Shaping a minibinder for a Lactiplantibacillus plantarum prophage protein

The surface this binder covers is a patchwork of loops, short helices and strand edges, where exposed hydrophobic side chains lie among charged and polar ones. It belongs to a prophage protein from Lactiplantibacillus plantarum, and the binder is a three-helix design of 67 residues. All structures and binding effects here are computed, and only experiments could confirm them.

The target sequence: MIKVYRKTATIKAEQFYGSDEMVKKYRVRKDTEYMLSDDPLEYQTVPYQIETLEGWANINVGDWIATGINDEHWPIKNDVFKKTYAELPVISEKLDSYIQLYKRNNYGITDMLYDLTDEVCPDTNLTKDDIARAWLDGYQVEGHK

The starting binder: SREERLRARLEREADELVRNNGGDVEAAIEIVDRFLEANEDTSEEDYNPYQYGFMAMLREVLRARAQ

Co-folded model of the target and the binder:
Amino acid sequence: MIKVYRKTATIKAEQFYGSDEMVKKYRVRKDTEYMLSDDPLEYQTVPYQIETLEGWANINVGDWIATGINDEHWPIKNDVFKKTYAELPVISEKLDSYIQLYKRNNYGITDMLYDLTDEVCPDTNLTKDDIARAWLDGYQVEGHK
Amino acid sequence: SREERLRARLEREADELVRNNGGDVEAAIEIVDRFLEANEDTSEEDYNPYQYGFMAMLREVLRARAQ
Repeated sequence: MIKVYRKTATIKAEQFYGSDEMVKKYRVRKDTEYMLSDDPLEYQTVPYQIETLEGWANINVGDWIATGINDEHWPIKNDVFKKTYAELPVISEKLDSYIQLYKRNNYGITDMLYDLTDEVCPDTNLTKDDIARAWLDGYQVEGHK
Repeated sequence: SREERLRARLEREADELVRNNGGDVEAAIEIVDRFLEANEDTSEEDYNPYQYGFMAMLREVLRARAQ
């Protein structure tokens, strides 16, 4: 029987623009034969490859490099990435401290939301739904990562 | 001719890039612009003027589609 699952781990991701810095960071492999050719017909817009758990995969400029919890990498096409991933919300240090206090003391989400005040949540652009999602699914802290 | 083959290849690469960006030509131009910007300061060991030139030609093909 088919059941529906959601991934529990988050990924880090960075859009690939072919900079020297990114090539070094992710140990991207270049096709040096095309890099040395003076014939534009021999060139491709995809001279790059990145190592994945399943072997070397082509990566295009504009693709995203995903990094999993075990520091494994894989490419994701830009349109697929935008349709299937969302950035975790960025919250203040103060709200992070408040959420972690409640989690450390084994309080539930309803107690956390009930006790929420403007004083502990300076993030005026966040709804209670946004804060609930941060509690349940995770978040990023402003100035940290 | 060689020029015709180059044009055909540039059109195929433009088609692919636009498709990878959901049909959005402006998004494709942005990606190529970002590549060209990122590779202006590349070290001599990693610099390939022919790749850079190919991407610059691709940008012009995409800009023509955006008109």

Each variant is built on the best design so far, called the working design, and is compared with it.

Would Arg19 to Lys, in the binder's first helix, be expected to mature affinity? No, predicted affinity stays flat. Both side chains are positive and only graze target Asp79, so little is exchanged. Arg19 stays.

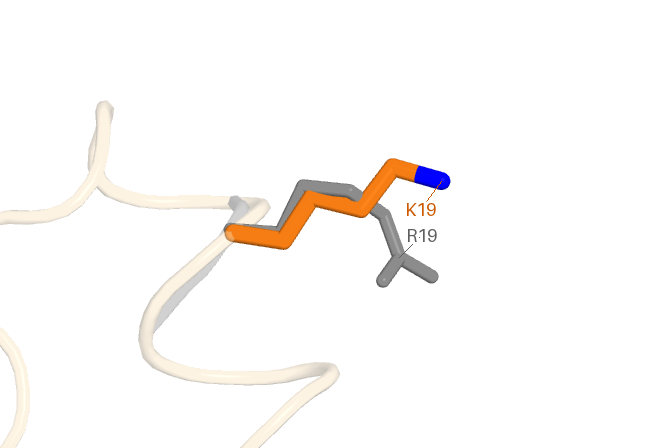
Arg19 to Lys, with the old side chain gray and the new one orange; target residues, blue in these close-ups, are too distant to be drawn here. Dashes in these pictures mark polar contacts in a single prediction; some don't hold up in repeat predictions, and the text doesn't count them.

Does a variant combining Arg2 to Gln, Arg5 to Leu and Tyr50 to Arg gain or lose affinity? Neither; predicted affinity is conserved. In the first helix, Gln2 gives up a salt bridge to target Asp39 and packing on Leu41 to rest on Pro40, while Leu5 touches Leu41 as arginine did. In the third helix, Arg50 trades target Ser37, Asp38 and Tyr43 for Leu36. Losses and gains may cancel, and none of these substitutions is kept.

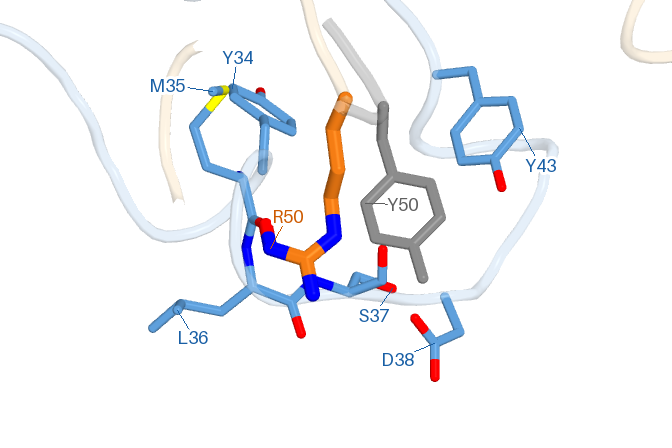
Tyr50 to Arg, with target Leu36, Ser37, Asp38 and Tyr43.

Do Arg2 to Asn and Arg9 to Tyr together improve complementarity? No, modelled binding is unchanged. Asn2 loses the bridge to target Asp39, but binder Arg5 takes it over. Tyr9, also in the first helix, replaces hydrogen bonds to the target backbone with packing on Leu41 and Glu42. These contacts seem interchangeable, and the working design stands.

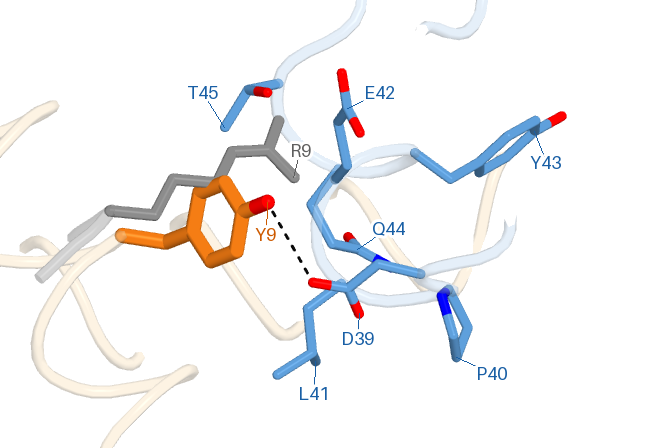
Arg9 to Tyr, with target Leu41, Glu42 and Tyr43.

Where does the Phe35 to Leu variant land relative to the working design? Below it, by prediction. Phe35, in the second helix, packs against target Val61. The variant cannot be placed reliably, so any explanation is tentative, but leucine may be too small to replace the ring. Phe35 stays.

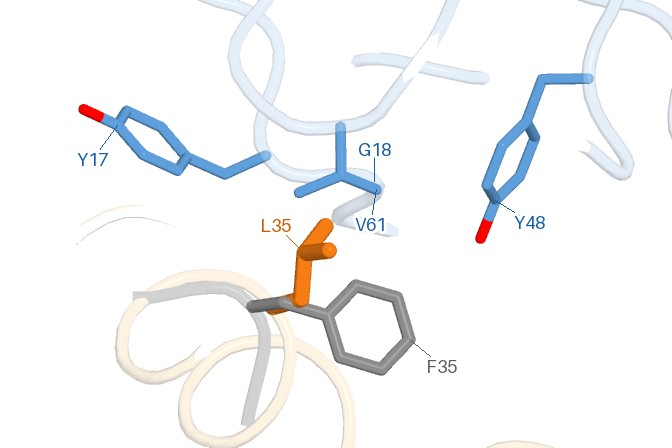
Phe35 to Leu, with the variant laid onto the earlier pose near target Tyr17, Tyr48 and Val61.

Does Phe54 to Leu weaken the interaction? No, the computed interaction is essentially unaffected. Phe54, in the third helix, lies against target Tyr43 and Thr45. The variant's position on the target is uncertain, so this only hints that the ring is dispensable. The substitution is set aside.

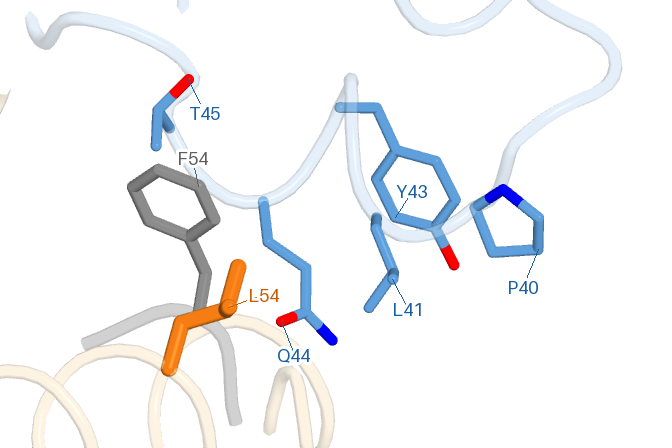
Phe54 to Leu, with target Tyr43 and Thr45.

Is the binder improved by pairing Arg2 to His with Phe35 to Leu? It appears not; predicted binding worsens. The pair removes the arginine that bridges to target Asp39 and the ring that covers Val61, and no dependable arrangement emerges. Leu35 is the likelier cause, since it does harm alone. Both are dropped.

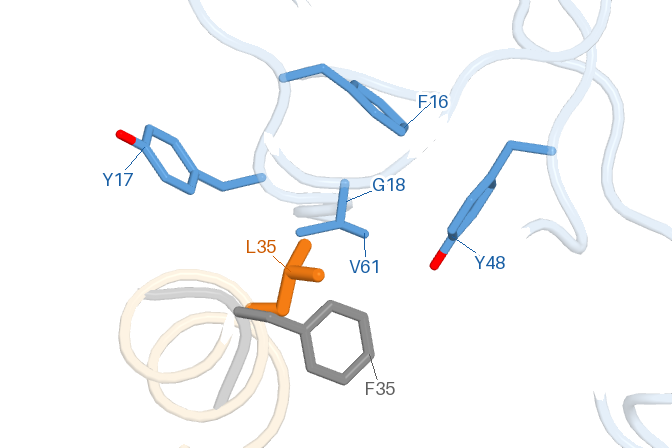
Phe35 to Leu in the paired variant, laid onto the earlier pose near target Tyr17, Tyr48 and Val61.

Would Ser43 to Lys count as affinity maturation? No, predicted affinity holds level. This position, in the loop before the binder's third helix, makes no lasting target contact with either residue, so the added charge apparently finds no partner. Ser43 stays.

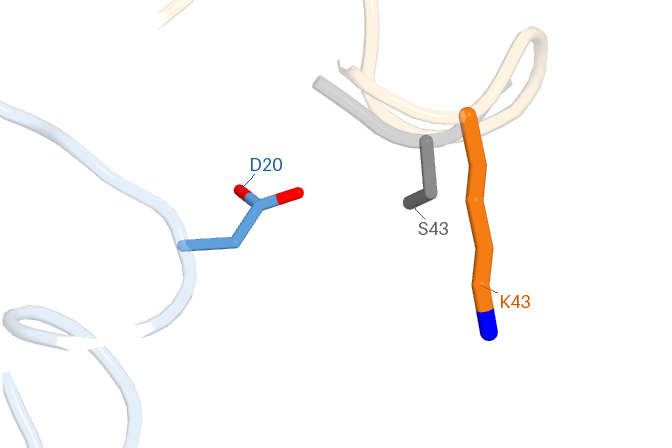
Ser43 to Lys, with target Asp20.

Does the Arg9 to Val variant gain or lose affinity? Neither, according to the prediction. Valine cannot form arginine's hydrogen bonds to the backbone of target Leu41 and Tyr43, and it only brushes Leu41. Those bonds therefore seem to add little overall. The working design is unchanged.

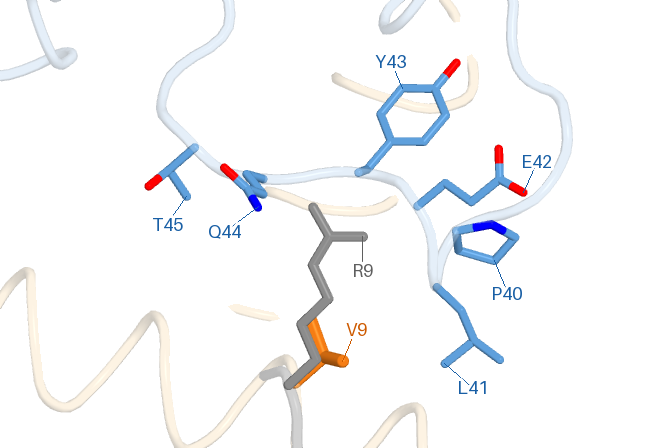
Arg9 to Val, with target Leu41 and Tyr43.

Does Arg34 to Leu make a better fit with the target? No, modelled binding worsens. Arg34, in the second helix, packs on target Tyr17, and arginine's long chain and flat, charged tip suit an aromatic ring. Leucine may lack that reach, though the variant's placement is too uncertain to tell. Arg34 stays.

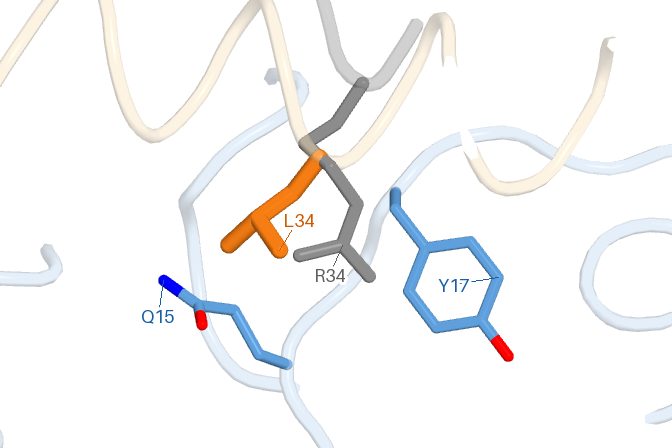
Arg34 to Leu, with target Gln15 and Tyr17.

Where does Ala27 to Glu place the binder? Above the working design in predicted binding. Alanine at this second-helix position has no steady contact, whereas glutamate hydrogen-bonds to target Asn78 and forms a salt bridge with Lys82. Its length and negative charge appear to suit these partners, and Glu27 joins the working design.

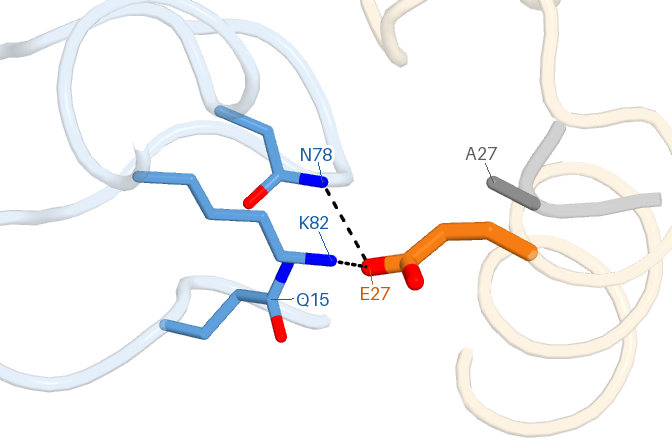
Ala27 to Glu, with target Gln15, Asn78 and Lys82.

Does Arg2 to Tyr loosen the binder's hold? No, the predicted interaction is about the same. Tyrosine keeps the packing on target Leu41, and binder Arg5 again picks up the bridge to Asp39, which may compensate. The variant is not adopted.

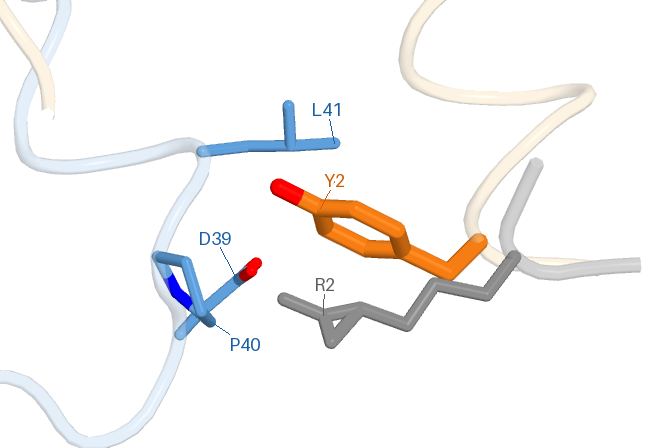
Arg2 to Tyr, with target Asp39, Pro40 and Leu41.

Is the binder improved by Tyr50 to Phe? It appears not; predicted binding does not move. Without the hydroxyl, the ring still packs on target Tyr43 but leaves Ser37 and Asp38, suggesting that those contacts matter little. Tyr50 stays.

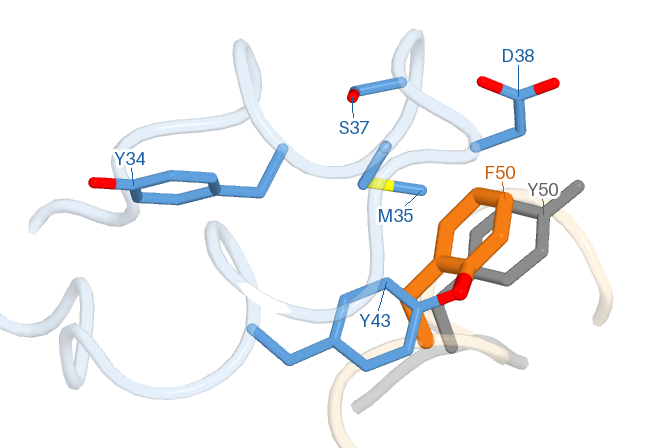
Tyr50 to Phe, with target Ser37, Asp38 and Tyr43.

Would Asn21 to Ser be considered an affinity-maturing change? Yes, it matures predicted affinity. Asn21, at the end of the first helix, packs on and hydrogen-bonds to target Asn78, while serine only skims Asn78 and Lys82. Lost contacts do not explain a gain, but a smaller side chain may let its neighbors settle better. Ser21 is carried forward.

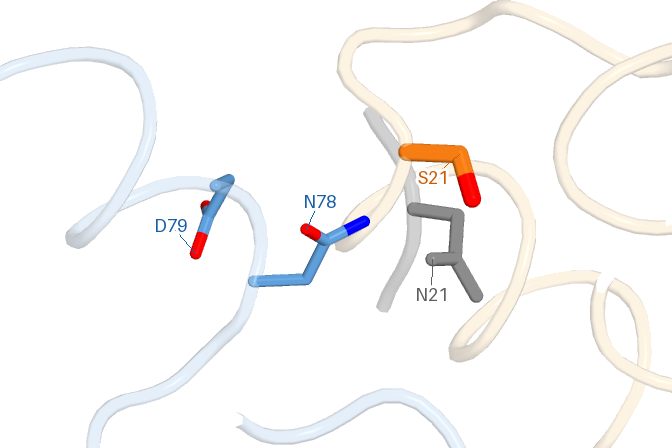
Asn21 to Ser, with target Asn78 and Asp79.

Does combining Arg2 to Tyr with Arg9 to Ala gain or lose affinity? It gains predicted affinity. Arg9, which by now hydrogen-bonds to target Gln44, gives way to an alanine resting on Leu41. Tyr2 takes up a hydrogen bond to Gln44, and binder Arg5 replaces Arg2 in bridging to Asp39. Farther away, binder Asn20 gains a hydrogen bond to the backbone of target Asp79.

Shedding long, flexible side chains may help the helix seat itself. However, Tyr2 alone was neutral in an earlier design and Ala9 is not tested alone, so the credit belongs to the pair. Both are kept.

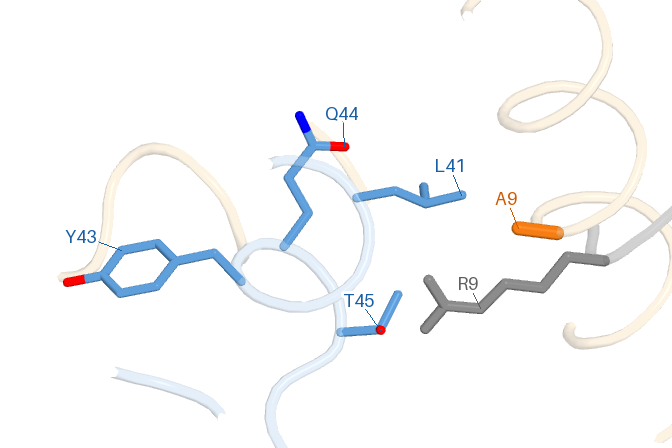
Arg9 to Ala, with target Leu41, Tyr43 and Gln44.

Does Glu27 to Ala improve complementarity? No, computed binding worsens. The links to target Asn78 and Lys82 vanish, as do the salt bridge from binder Glu16 to target Lys77 and the hydrogen bond from binder Asn39 to the target's Gly18 backbone. This suggests that the glutamate also steadies the wider interface. Glu27 stays.

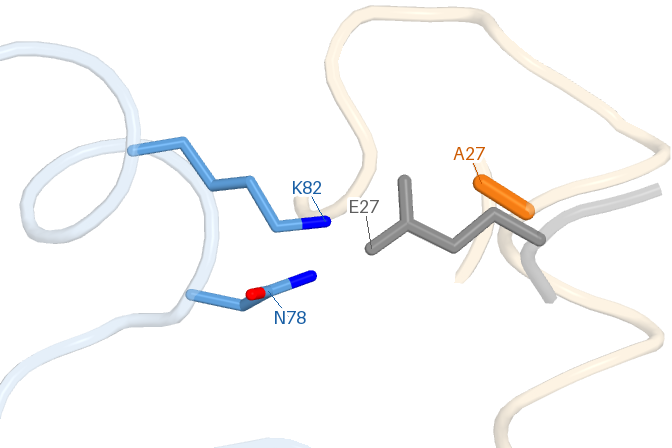
Glu27 to Ala, with target Asn78 and Lys82.

Where does a variant with Glu40 to Arg, Asp46 to Pro and Met55 to Tyr land? Above the working design, as modelled. Loop position 40 makes no steady contact either way, and Tyr55, in the third helix, packs on target Val61 as methionine did. Asp46, also in the loop, sat against the like-charged target Asp20; Pro46 instead packs on Lys30 and Met35, and its backbone hydrogen-bonds to Lys30.

Binder Glu44 gains a salt bridge to target Lys24 and a backbone hydrogen bond to Lys30, though it now lies near Asp20 itself, and binder Asn20 loses some contacts. A stiffer, better-placed loop is a plausible reason for the gain, but no substitution is isolated. All three are carried forward.

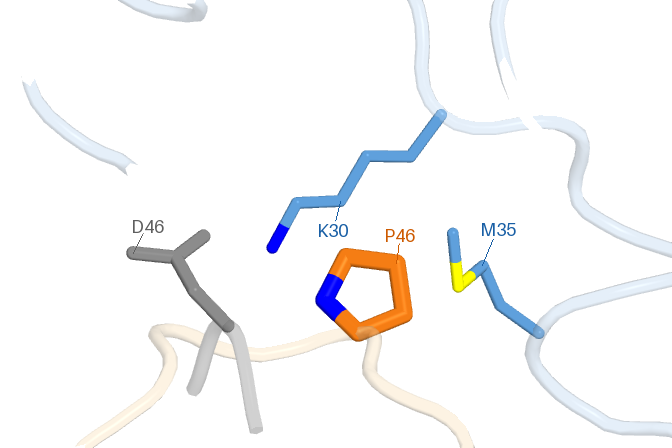
Asp46 to Pro, with the old binder laid onto the new pose beside target Lys30 and Met35.

Does Ser21 to Asn weaken the interaction? Yes, predicted binding falls sharply. Asparagine regains its hydrogen bond to target Asn78, but neighboring binder Asn20 loses its backbone hydrogen bonds to Asn78 and Asp79. In this design, the larger side chain seems to buy its own contact at the cost of a close backbone fit. Ser21 stays.

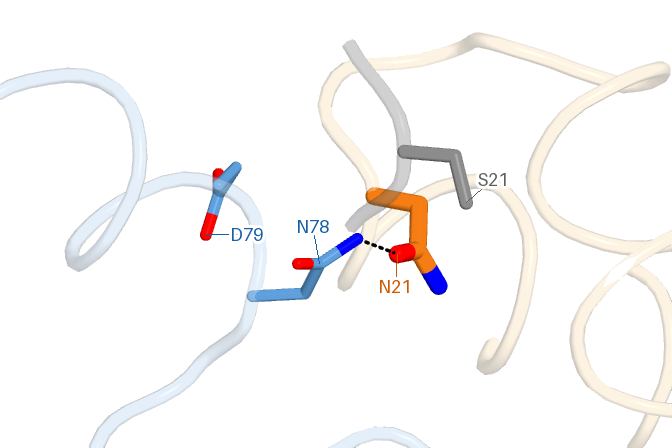
Ser21 to Asn, with target Asn78 and Asp79.

The best design overall carries Tyr2, Ala9, Ser21, Glu27, Arg40, Pro46 and Tyr55. It is predicted to bind far better than the starting binder, with a confidently modelled interface.

Its sequence: SYEERLRAALEREADELVRNSGGDVEEAIEIVDRFLEANRDTSEEPYNPYQYGFYAMLREVLRARAQ

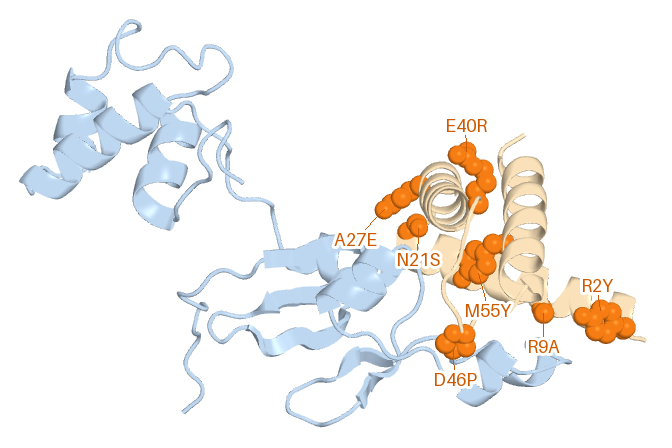
The final complex, with the target pale blue, the binder pale orange and side chains that differ from the start as orange spheres.

Against this target, the predictions most clearly favor glutamate at binder position 27, reaching target Asn78 and Lys82, and a small serine at 21, beside the backbone contacts of binder Asn20. They also favor keeping the binder's long Arg34 on target Tyr17 and its aromatic Phe35 on Val61. With credit shared within each group, they prefer Tyr2 with Ala9 near target Leu41, and Arg40 with Pro46 and Tyr55, the proline packing on target Lys30 and Met35.

Binder positions 19, 43, 50 and 54 appear tolerant of the changes tried. The predictions argue against leucine at 34 or 35, alanine at 27, and asparagine at 21, even though that asparagine offers a hydrogen bond of its own.